# Antibody variants against a Cronobacter immunity protein

The target is a contact-dependent growth inhibition system immunity protein from Cronobacter.

Target sequence: MINFRTTIGSTNVDKEYSKLSPLEQWFESMLDVPFDEFTIEDLCRSVRQKLCINYLLSKVLDVLKEDPMAGENYDGELIAAIAALKATDVESQAEIFQKIKSRINTIDISSVDEELKKDIVTINEIIT

Starting Fv, with heavy (HC) and light (LC) chains each numbered sequentially: VH: QVQLQESGPGLVKPSETLSLTCTVSGFTADNSYDHWVRQAPGKGLEWLGVINSGGSYLYNTPFTSRLTISVDTSKNQFSLKLSSVTAADTAVYYCARTESGTFAHWGQGTLVTVSS VL: EIVLTQSPDFQSVTPKEKVTITCRASQSVGFFLHWYQQKPDQSPKLLIKHATYLASGIPSRFSGSGSGTDFTLTINSLEAEDAATYYCQQGINYPPTFGQGTKLEIK

In silico complex, binder last:
Amino acid sequence: MINFRTTIGSTNVDKEYSKLSPLEQWFESMLDVPFDEFTIEDLCRSVRQKLCINYLLSKVLDVLKEDPMAGENYDGELIAAIAALKATDVESQAEIFQKIKSRINTIDISSVDEELKKDIVTINEIIT
Amino acid sequence: QVQLQESGPGLVKPSETLSLTCTVSGFTADNSYDHWVRQAPGKGLEWLGVINSGGSYLYNTPFTSRLTISVDTSKNQFSLKLSSVTAADTAVYYCARTESGTFAHWGQGTLVTVSS
Amino acid sequence: EIVLTQSPDFQSVTPKEKVTITCRASQSVGFFLHWYQQKPDQSPKLLIKHATYLASGIPSRFSGSGSGTDFTLTINSLEAEDAATYYCQQGINYPPTFGQGTKLEIK
Repeated sequence: MINFRTTIGSTNVDKEYSKLSPLEQWFESMLDVPFDEFTIEDLCRSVRQKLCINYLLSKVLDVLKEDPMAGENYDGELIAAIAALKATDVESQAEIFQKIKSRINTIDISSVDEELKKDIVTINEIIT
Repeated sequence: QVQLQESGPGLVKPSETLSLTCTVSGFTADNSYDHWVRQAPGKGLEWLGVINSGGSYLYNTPFTSRLTISVDTSKNQFSLKLSSVTAADTAVYYCARTESGTFAHWGQGTLVTVSS
Repeated sequence: EIVLTQSPDFQSVTPKEKVTITCRASQSVGFFLHWYQQKPDQSPKLLIKHATYLASGIPSRFSGSGSGTDFTLTINSLEAEDAATYYCQQGINYPPTFGQGTKLEIK
């Protein structure tokens, strides 16, 4: 069972919950959630915050295999989160990241808006 | 506007190292992708490699044993070293920066001749 | 590595005629196909990005079409200054690759 507790652990052990920022509160609430059980929203947030990317890329690939336009708040939200990653975030999992690129590149470009096109271009430029 | 300019020796002896520097002026983004591309006289364009502002790099397969690309972000420069050159390495060398995945910005090019 | 094959290699053309240049990819490149113009002793210049979009400052007589493996660059009314070599380039995967070029001359 891989989760934030087994990978990062809590960094706010002795603080009152009400004193934590909204992001800290979210992270503490997610500590024991297995990565393979993340909702789309939690996965997108984790990727945007660059938390445990090496462990989460396989879940990202699984979600994209089912729906390359996956998102909670809008279609393509997960792609937008991936586009913010840098080469150093993904280099230890280059093989999985190439599969993510390949899956994203199957999207029919006639069905996507300009923001998503920019995100796809950005992802394709990431060096692995 | 982004501008690129190649500099370095135009004549290199066989077996020695070809060394070029590209100076980038104008706006510099944190996540830029900078490339070396060459063109032998009368021939097409050949991509050599890329480096990003964070130092991650990739070389075209035929050059992996001879090519080094480096970046110096404090000087807005990136460089090319190609070792053990032969006459086949005679070409115009371009530095370029991609924008939205396209080679939108090119230096003027510099001819490097490999000759005794 | 993705091979791009242009056709024709060479064409001599009368001003004001329509010119069509094709580029075929060895595997699908989606819309990540770009066109460049190179005049003698000059750097390449971006013409068309992502198969169909004109780059900034490019005359509307240039247009691009296609997706997947088959792409076309069209010059609807050739001008004398369009004498140049034209290259397609794919940006879907590293290494980026260029077609072999199409040289246009004016009769």

All structures and outcomes here are computed predictions, not experimental measurements.

## Step 1: HC Y33V, HC Y57V, LC I92N

Problem: What happens when two tyrosines shrink and an isoleucine turns polar?

Solution: Computed binding goes down sharply. In the baseline (the best design so far), HC Tyr33 rests against target Glu125 and Ile127, HC Tyr57 grazes Ile127, and LC Ile92 meets target Asn105. The variant has no reliable placement, possibly through lost packing surface.

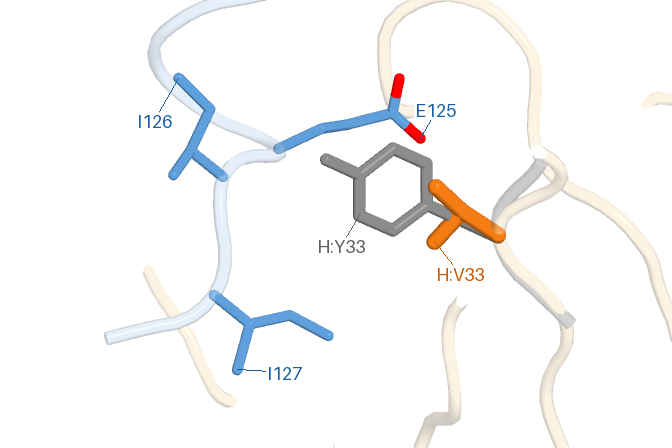
HC Y33V overlaid on the earlier pose, with the old side chain gray, the new orange, and target Glu125, Ile126 and Ile127 blue. Dashes in these pictures mark polar contacts in a single prediction; a bond that most other predictions lack is treated as absent in the text.

## Step 2: LC Y94M

Problem: How does methionine compare with tyrosine in CDR-L3?

Solution: The variant is expected to be a much weaker binder. LC Tyr94 hydrogen-bonds to the backbone of target Glu125 and lies against Glu125 and Ile127. Methionine lacks both ring and hydroxyl, which may explain why no dependable complex emerges.

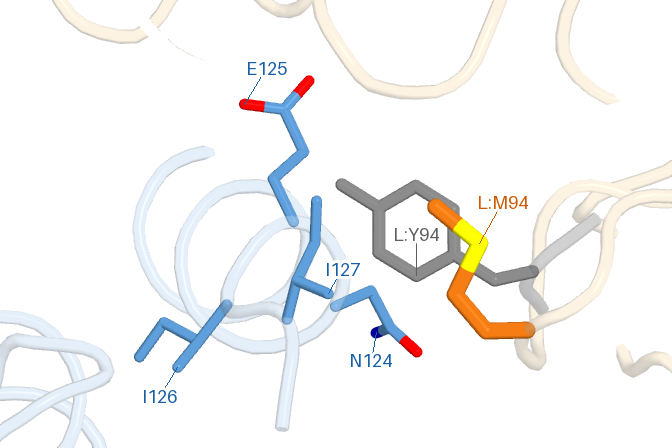
LC Y94M with target Asn124 through Ile127.

## Step 3: LC Y53E, LC P96R

Problem: What do new charges in CDR-L2 and CDR-L3 do?

Solution: They are predicted to strengthen binding, and both enter the baseline. LC Arg96 hydrogen-bonds to the backbone of target Asn124, where proline makes no consistent contact. LC Glu53 only brushes target Lys117, losing tyrosine's hydrogen bond. LC His50 now packs against Lys117, and LC Phe32 against target Ile109. Arginine's reach plausibly helps, but neither mutation is tested alone.

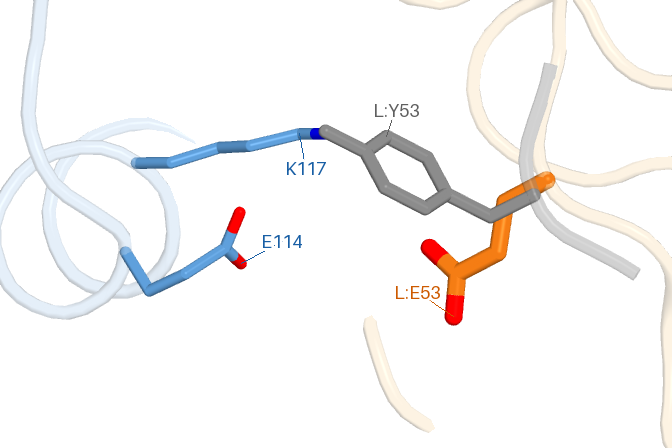
LC Y53E with target Glu114 and Lys117.

## Step 4: HC T98V, LC I92Y

Problem: What if CDR-H3 trades threonine for valine while CDR-L3 takes a ring?

Solution: Computed binding goes down. HC Val98 cannot keep threonine's hydrogen bond to target Glu125. LC Tyr92 still meets target Asn105, and its backbone and that of LC Gly91 hydrogen-bond to target Asn124. These gains apparently cannot offset the missing bond and lost packing at target Ile109 and Ser110.

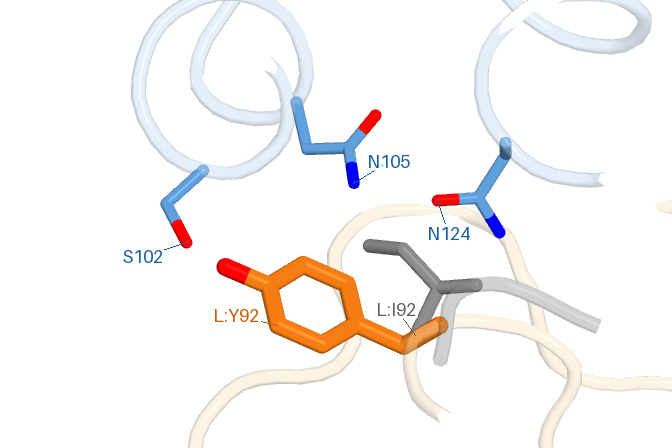
LC I92Y with target Ser102, Asn105 and Asn124.

## Step 5: HC S100V, HC G101K, LC F31Y

Problem: How do larger residues fare in CDR-H3 and CDR-L1?

Solution: They are predicted to diminish binding greatly, leaving the antibody's position uncertain. In the baseline, HC Ser100 and Gly101 skim target Val121, while LC Phe31 covers target Ile109 and Ser110. Crowding against the helix carrying Val121 is one possible cause.

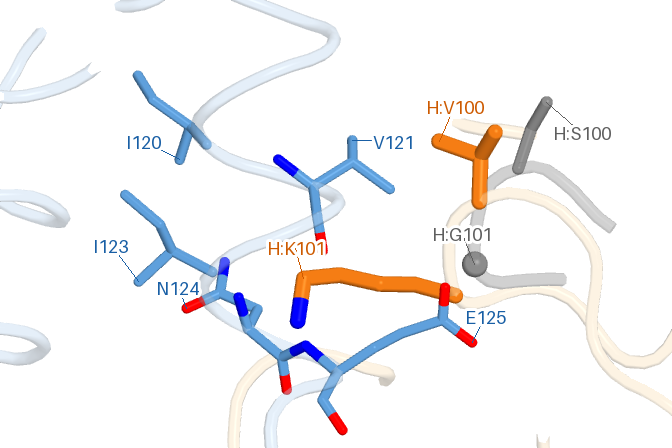
HC G101K and S100V overlaid on the earlier pose, with target Val121, Asn124 and Glu125.

## Step 6: HC V50T, HC L58E, LC R96E

Problem: What follows from introducing a threonine and two glutamates?

Solution: A far weaker binder is expected, with no trustworthy pose. Beforehand, HC Val50 packs against target Ile127, which HC Leu58 touches lightly, and both turn polar. Unlike arginine, LC Glu96 cannot donate a hydrogen bond to target Asn124. Any of these could contribute.

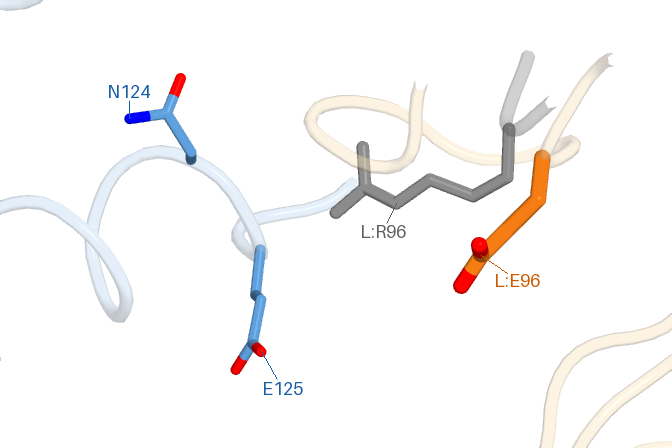
LC R96E with target Asn124 and Glu125.

## Step 7: HC Y57G, HC S100N, LC R96D

Problem: What about aspartate in CDR-L3, alongside two heavy-chain mutations?

Solution: Computed binding drops steeply, and no convincing complex forms. HC Tyr57 and Ser100 make only glancing contacts in the baseline. Losing the LC Arg96 bond to target Asn124 is a plausible cause, though not an isolated one.

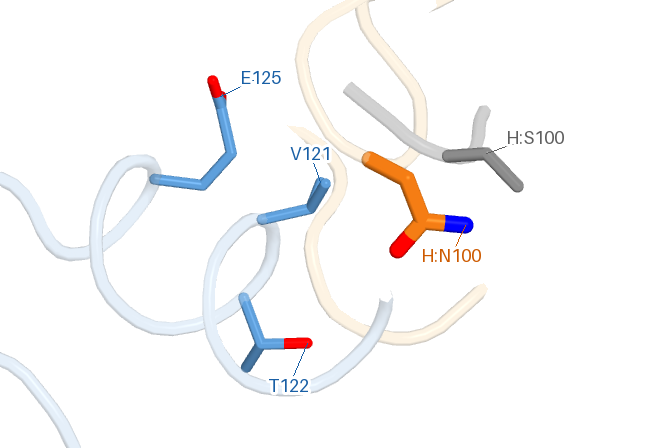
HC S100N with target Val121, Thr122 and Glu125.

## Step 8: HC S100R, LC Y94L

Problem: How do arginine in CDR-H3 and leucine in CDR-L3 perform?

Solution: The pair is predicted to weaken binding severely, with no reliable placement. Like methionine, leucine cannot reproduce the LC Tyr94 hydrogen bond to target Glu125. HC Arg100 may also be too bulky beside target Val121.

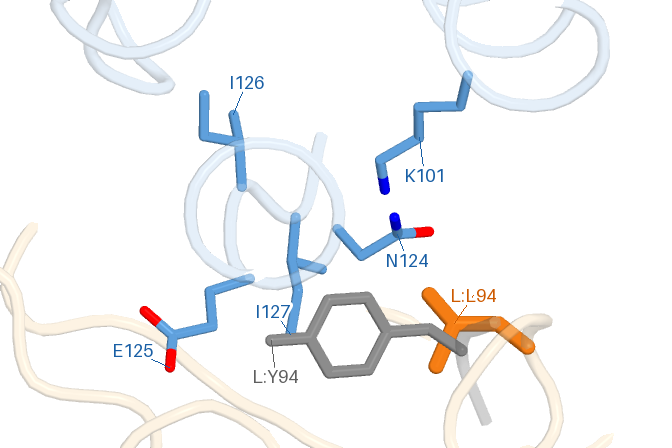
LC Y94L with target Lys101 and Asn124 through Ile127.

## Step 9: HC V50Y

Problem: What does an aromatic ring do at this CDR-H2 position?

Solution: Computed binding goes down heavily. HC Val50 sits against target Ile127, whereas tyrosine yields no dependable pose. The space probably suits a compact side chain.

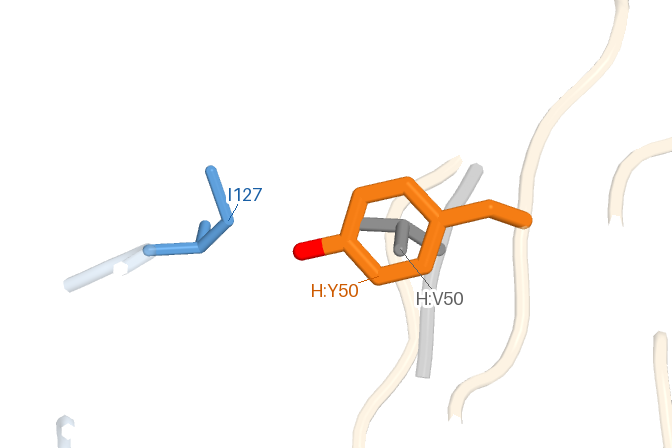
HC V50Y with target Ile127.

## Step 10: LC F32E

Problem: What if an acid replaces a CDR-L1 ring?

Solution: This is expected to be a much weaker binder, its position unresolved. LC Phe32 covers target Ile109, Ile120 and Val121, a hydrophobic patch where burying a carboxylate is likely costly.

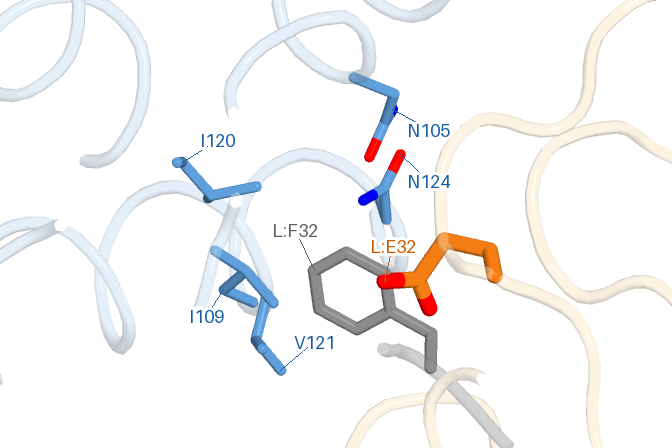
LC F32E with target Ile109, Ile120 and Val121.

## Step 11: HC V50I, LC H50Q, LC I92H

Problem: How does a slightly larger CDR-H2 residue combine with two polar replacements?

Solution: The combination is predicted to diminish binding. HC Ile50 keeps the contact with target Ile127, and LC His92 adds hydrogen bonds to target Ser102 and Asn105. However, LC Gln50 only grazes target Lys117, where histidine packs, and LC Phe31 loses target Ser110. These losses may outweigh the new bonds.

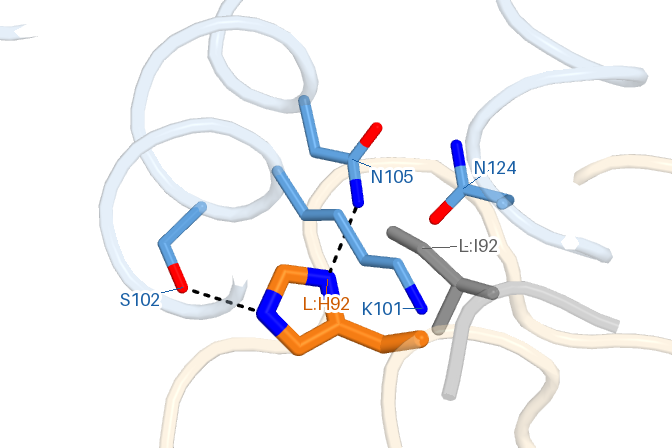
LC I92H with target Ser102, Asn105 and Asn124.

## Step 12: HC S100Q, HC G101F, LC I92L

Problem: What happens when CDR-H3 gains bulk and a CDR-L3 side chain changes its branching?

Solution: Computed binding falls sharply, with no credible pose. The small HC Ser100 and Gly101 lie beside target Val121, so their replacements may crowd it. LC Leu92 could also disturb packing at target Asn105.

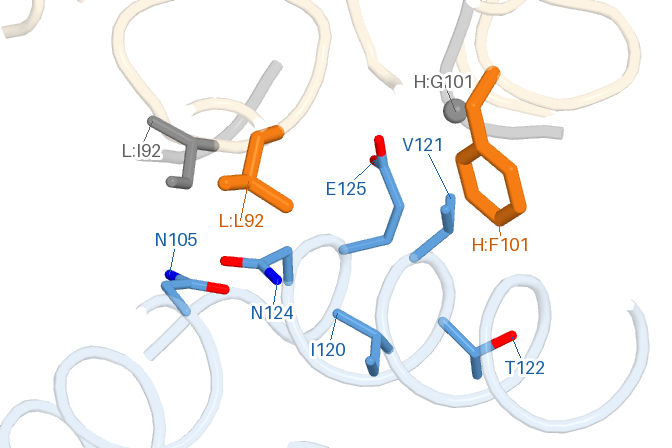
HC G101F and LC I92L with target Asn105, Val121 and Glu125.

## Step 13: HC I51L

Problem: What does swapping isomers in CDR-H2 do?

Solution: It is predicted to weaken binding greatly. HC Ile51 brushes target Ile127, while leucine makes no lasting contact and the pose moves. So marginal a contact does not explain the large effect.

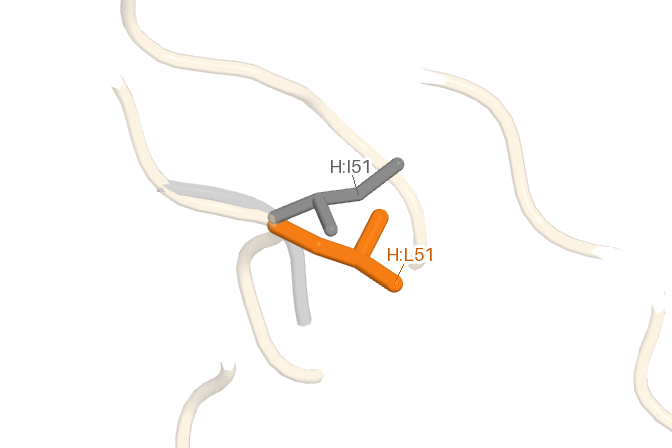
HC I51L, with the old binder overlaid on the new pose.

## Step 14: HC L58K

Problem: How does lysine compare with leucine in CDR-H2?

Solution: Computed binding goes up, and HC Lys58 joins the baseline. Either residue only skims target Ile127 and Thr128, and HC Asn52 loses its packing against Ile127, so contacts do not explain the gain. Attraction to the target's C-terminal carboxylate is one possibility.

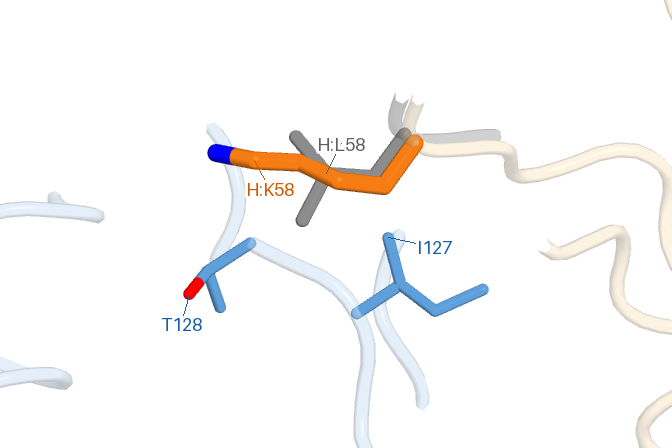
HC L58K with target Ile127 and Thr128.

## Step 15: HC N52D, LC F32L, LC A55E

Problem: What comes of two new acids and a smaller CDR-L1 hydrophobe?

Solution: The variant is expected to be a stronger binder and becomes the baseline. HC Asp52 packs against target Ile127, which asparagine merely grazes. LC Leu32 meets target Asn124 instead of the hydrophobic patch, while LC Phe31 picks up target Lys117, Ile120 and Val121. LC position 55 has no consistent contact either way. The repacking may help, but no single mutation can be credited.

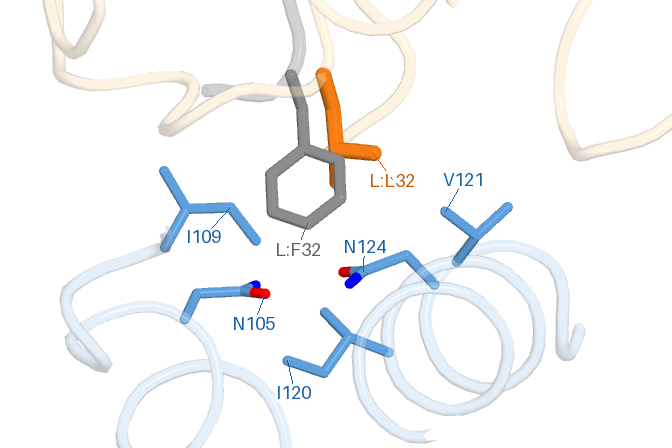
LC F32L with target Ile109, Ile120, Val121 and Asn124.

## Step 16: HC S56F, HC G101N

Problem: What do a ring in CDR-H2 and an amide in CDR-H3 change?

Solution: Computed binding stays about level, so the baseline stands. Both original residues touch the target only lightly. HC Phe56 packs against target Ala87, Thr88 and Glu91, and the HC Asn101 backbone hydrogen-bonds to target Glu125. The added contacts bring no clear predicted benefit.

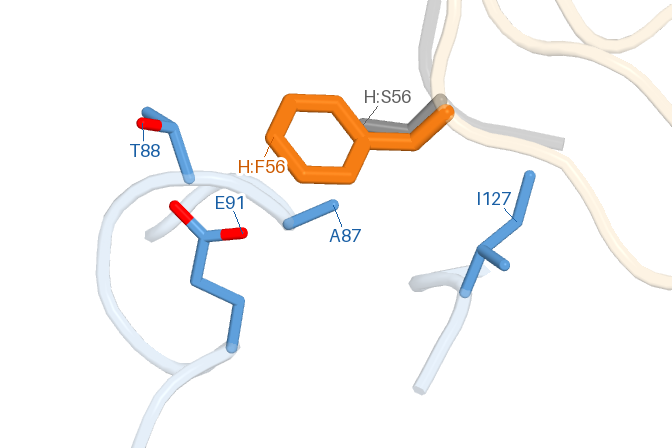
HC S56F with target Ala87, Thr88, Glu91 and Ile127.

## What this target wants from a binder

The best design comes from step 15 and is expected to be a far stronger binder than the start. It carries HC N52D and L58K, plus LC F32L, Y53E, A55E and P96R.

Final sequence: VH: QVQLQESGPGLVKPSETLSLTCTVSGFTADNSYDHWVRQAPGKGLEWLGVIDSGGSYKYNTPFTSRLTISVDTSKNQFSLKLSSVTAADTAVYYCARTESGTFAHWGQGTLVTVSS VL: EIVLTQSPDFQSVTPKEKVTITCRASQSVGFLLHWYQQKPDQSPKLLIKHATELESGIPSRFSGSGSGTDFTLTINSLEAEDAATYYCQQGINYPRTFGQGTKLEIK

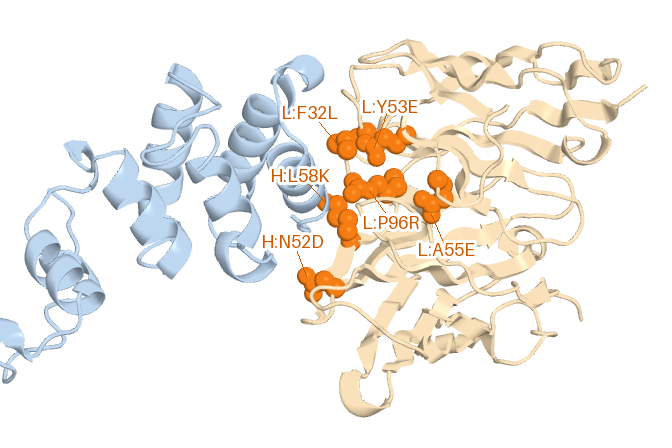
The final complex, with the target pale blue, the binder pale orange and mutated side chains as orange spheres.

The predictions favor hydrogen-bond donors along the target's C-terminal stretch. In the final model, LC Arg96, LC Tyr94 and HC Lys58 bond to the backbone of target Asn124, Glu125 and Thr128, respectively, and HC Thr98 also bonds to Glu125. Target Ile127 is surrounded by aromatic HC Tyr33 and LC Tyr94, compact HC Val50, and HC Asp52.

They also favor nonpolar cover: LC Phe31 over target Ile109, Ile120 and Val121, LC Leu32 against target Asn124, and LC Ile92 against target Asn105. Target Lys117 packs against LC His50 and forms a salt bridge with LC Glu53, although that acid lies near target Glu114.

The predictions disfavor removing the LC Tyr94 ring and hydroxyl, an acid at LC 32, a ring at HC 50 and leucine at HC 51. Acids at LC 96 and larger residues at HC 100 also fare poorly, though they appear only alongside other mutations.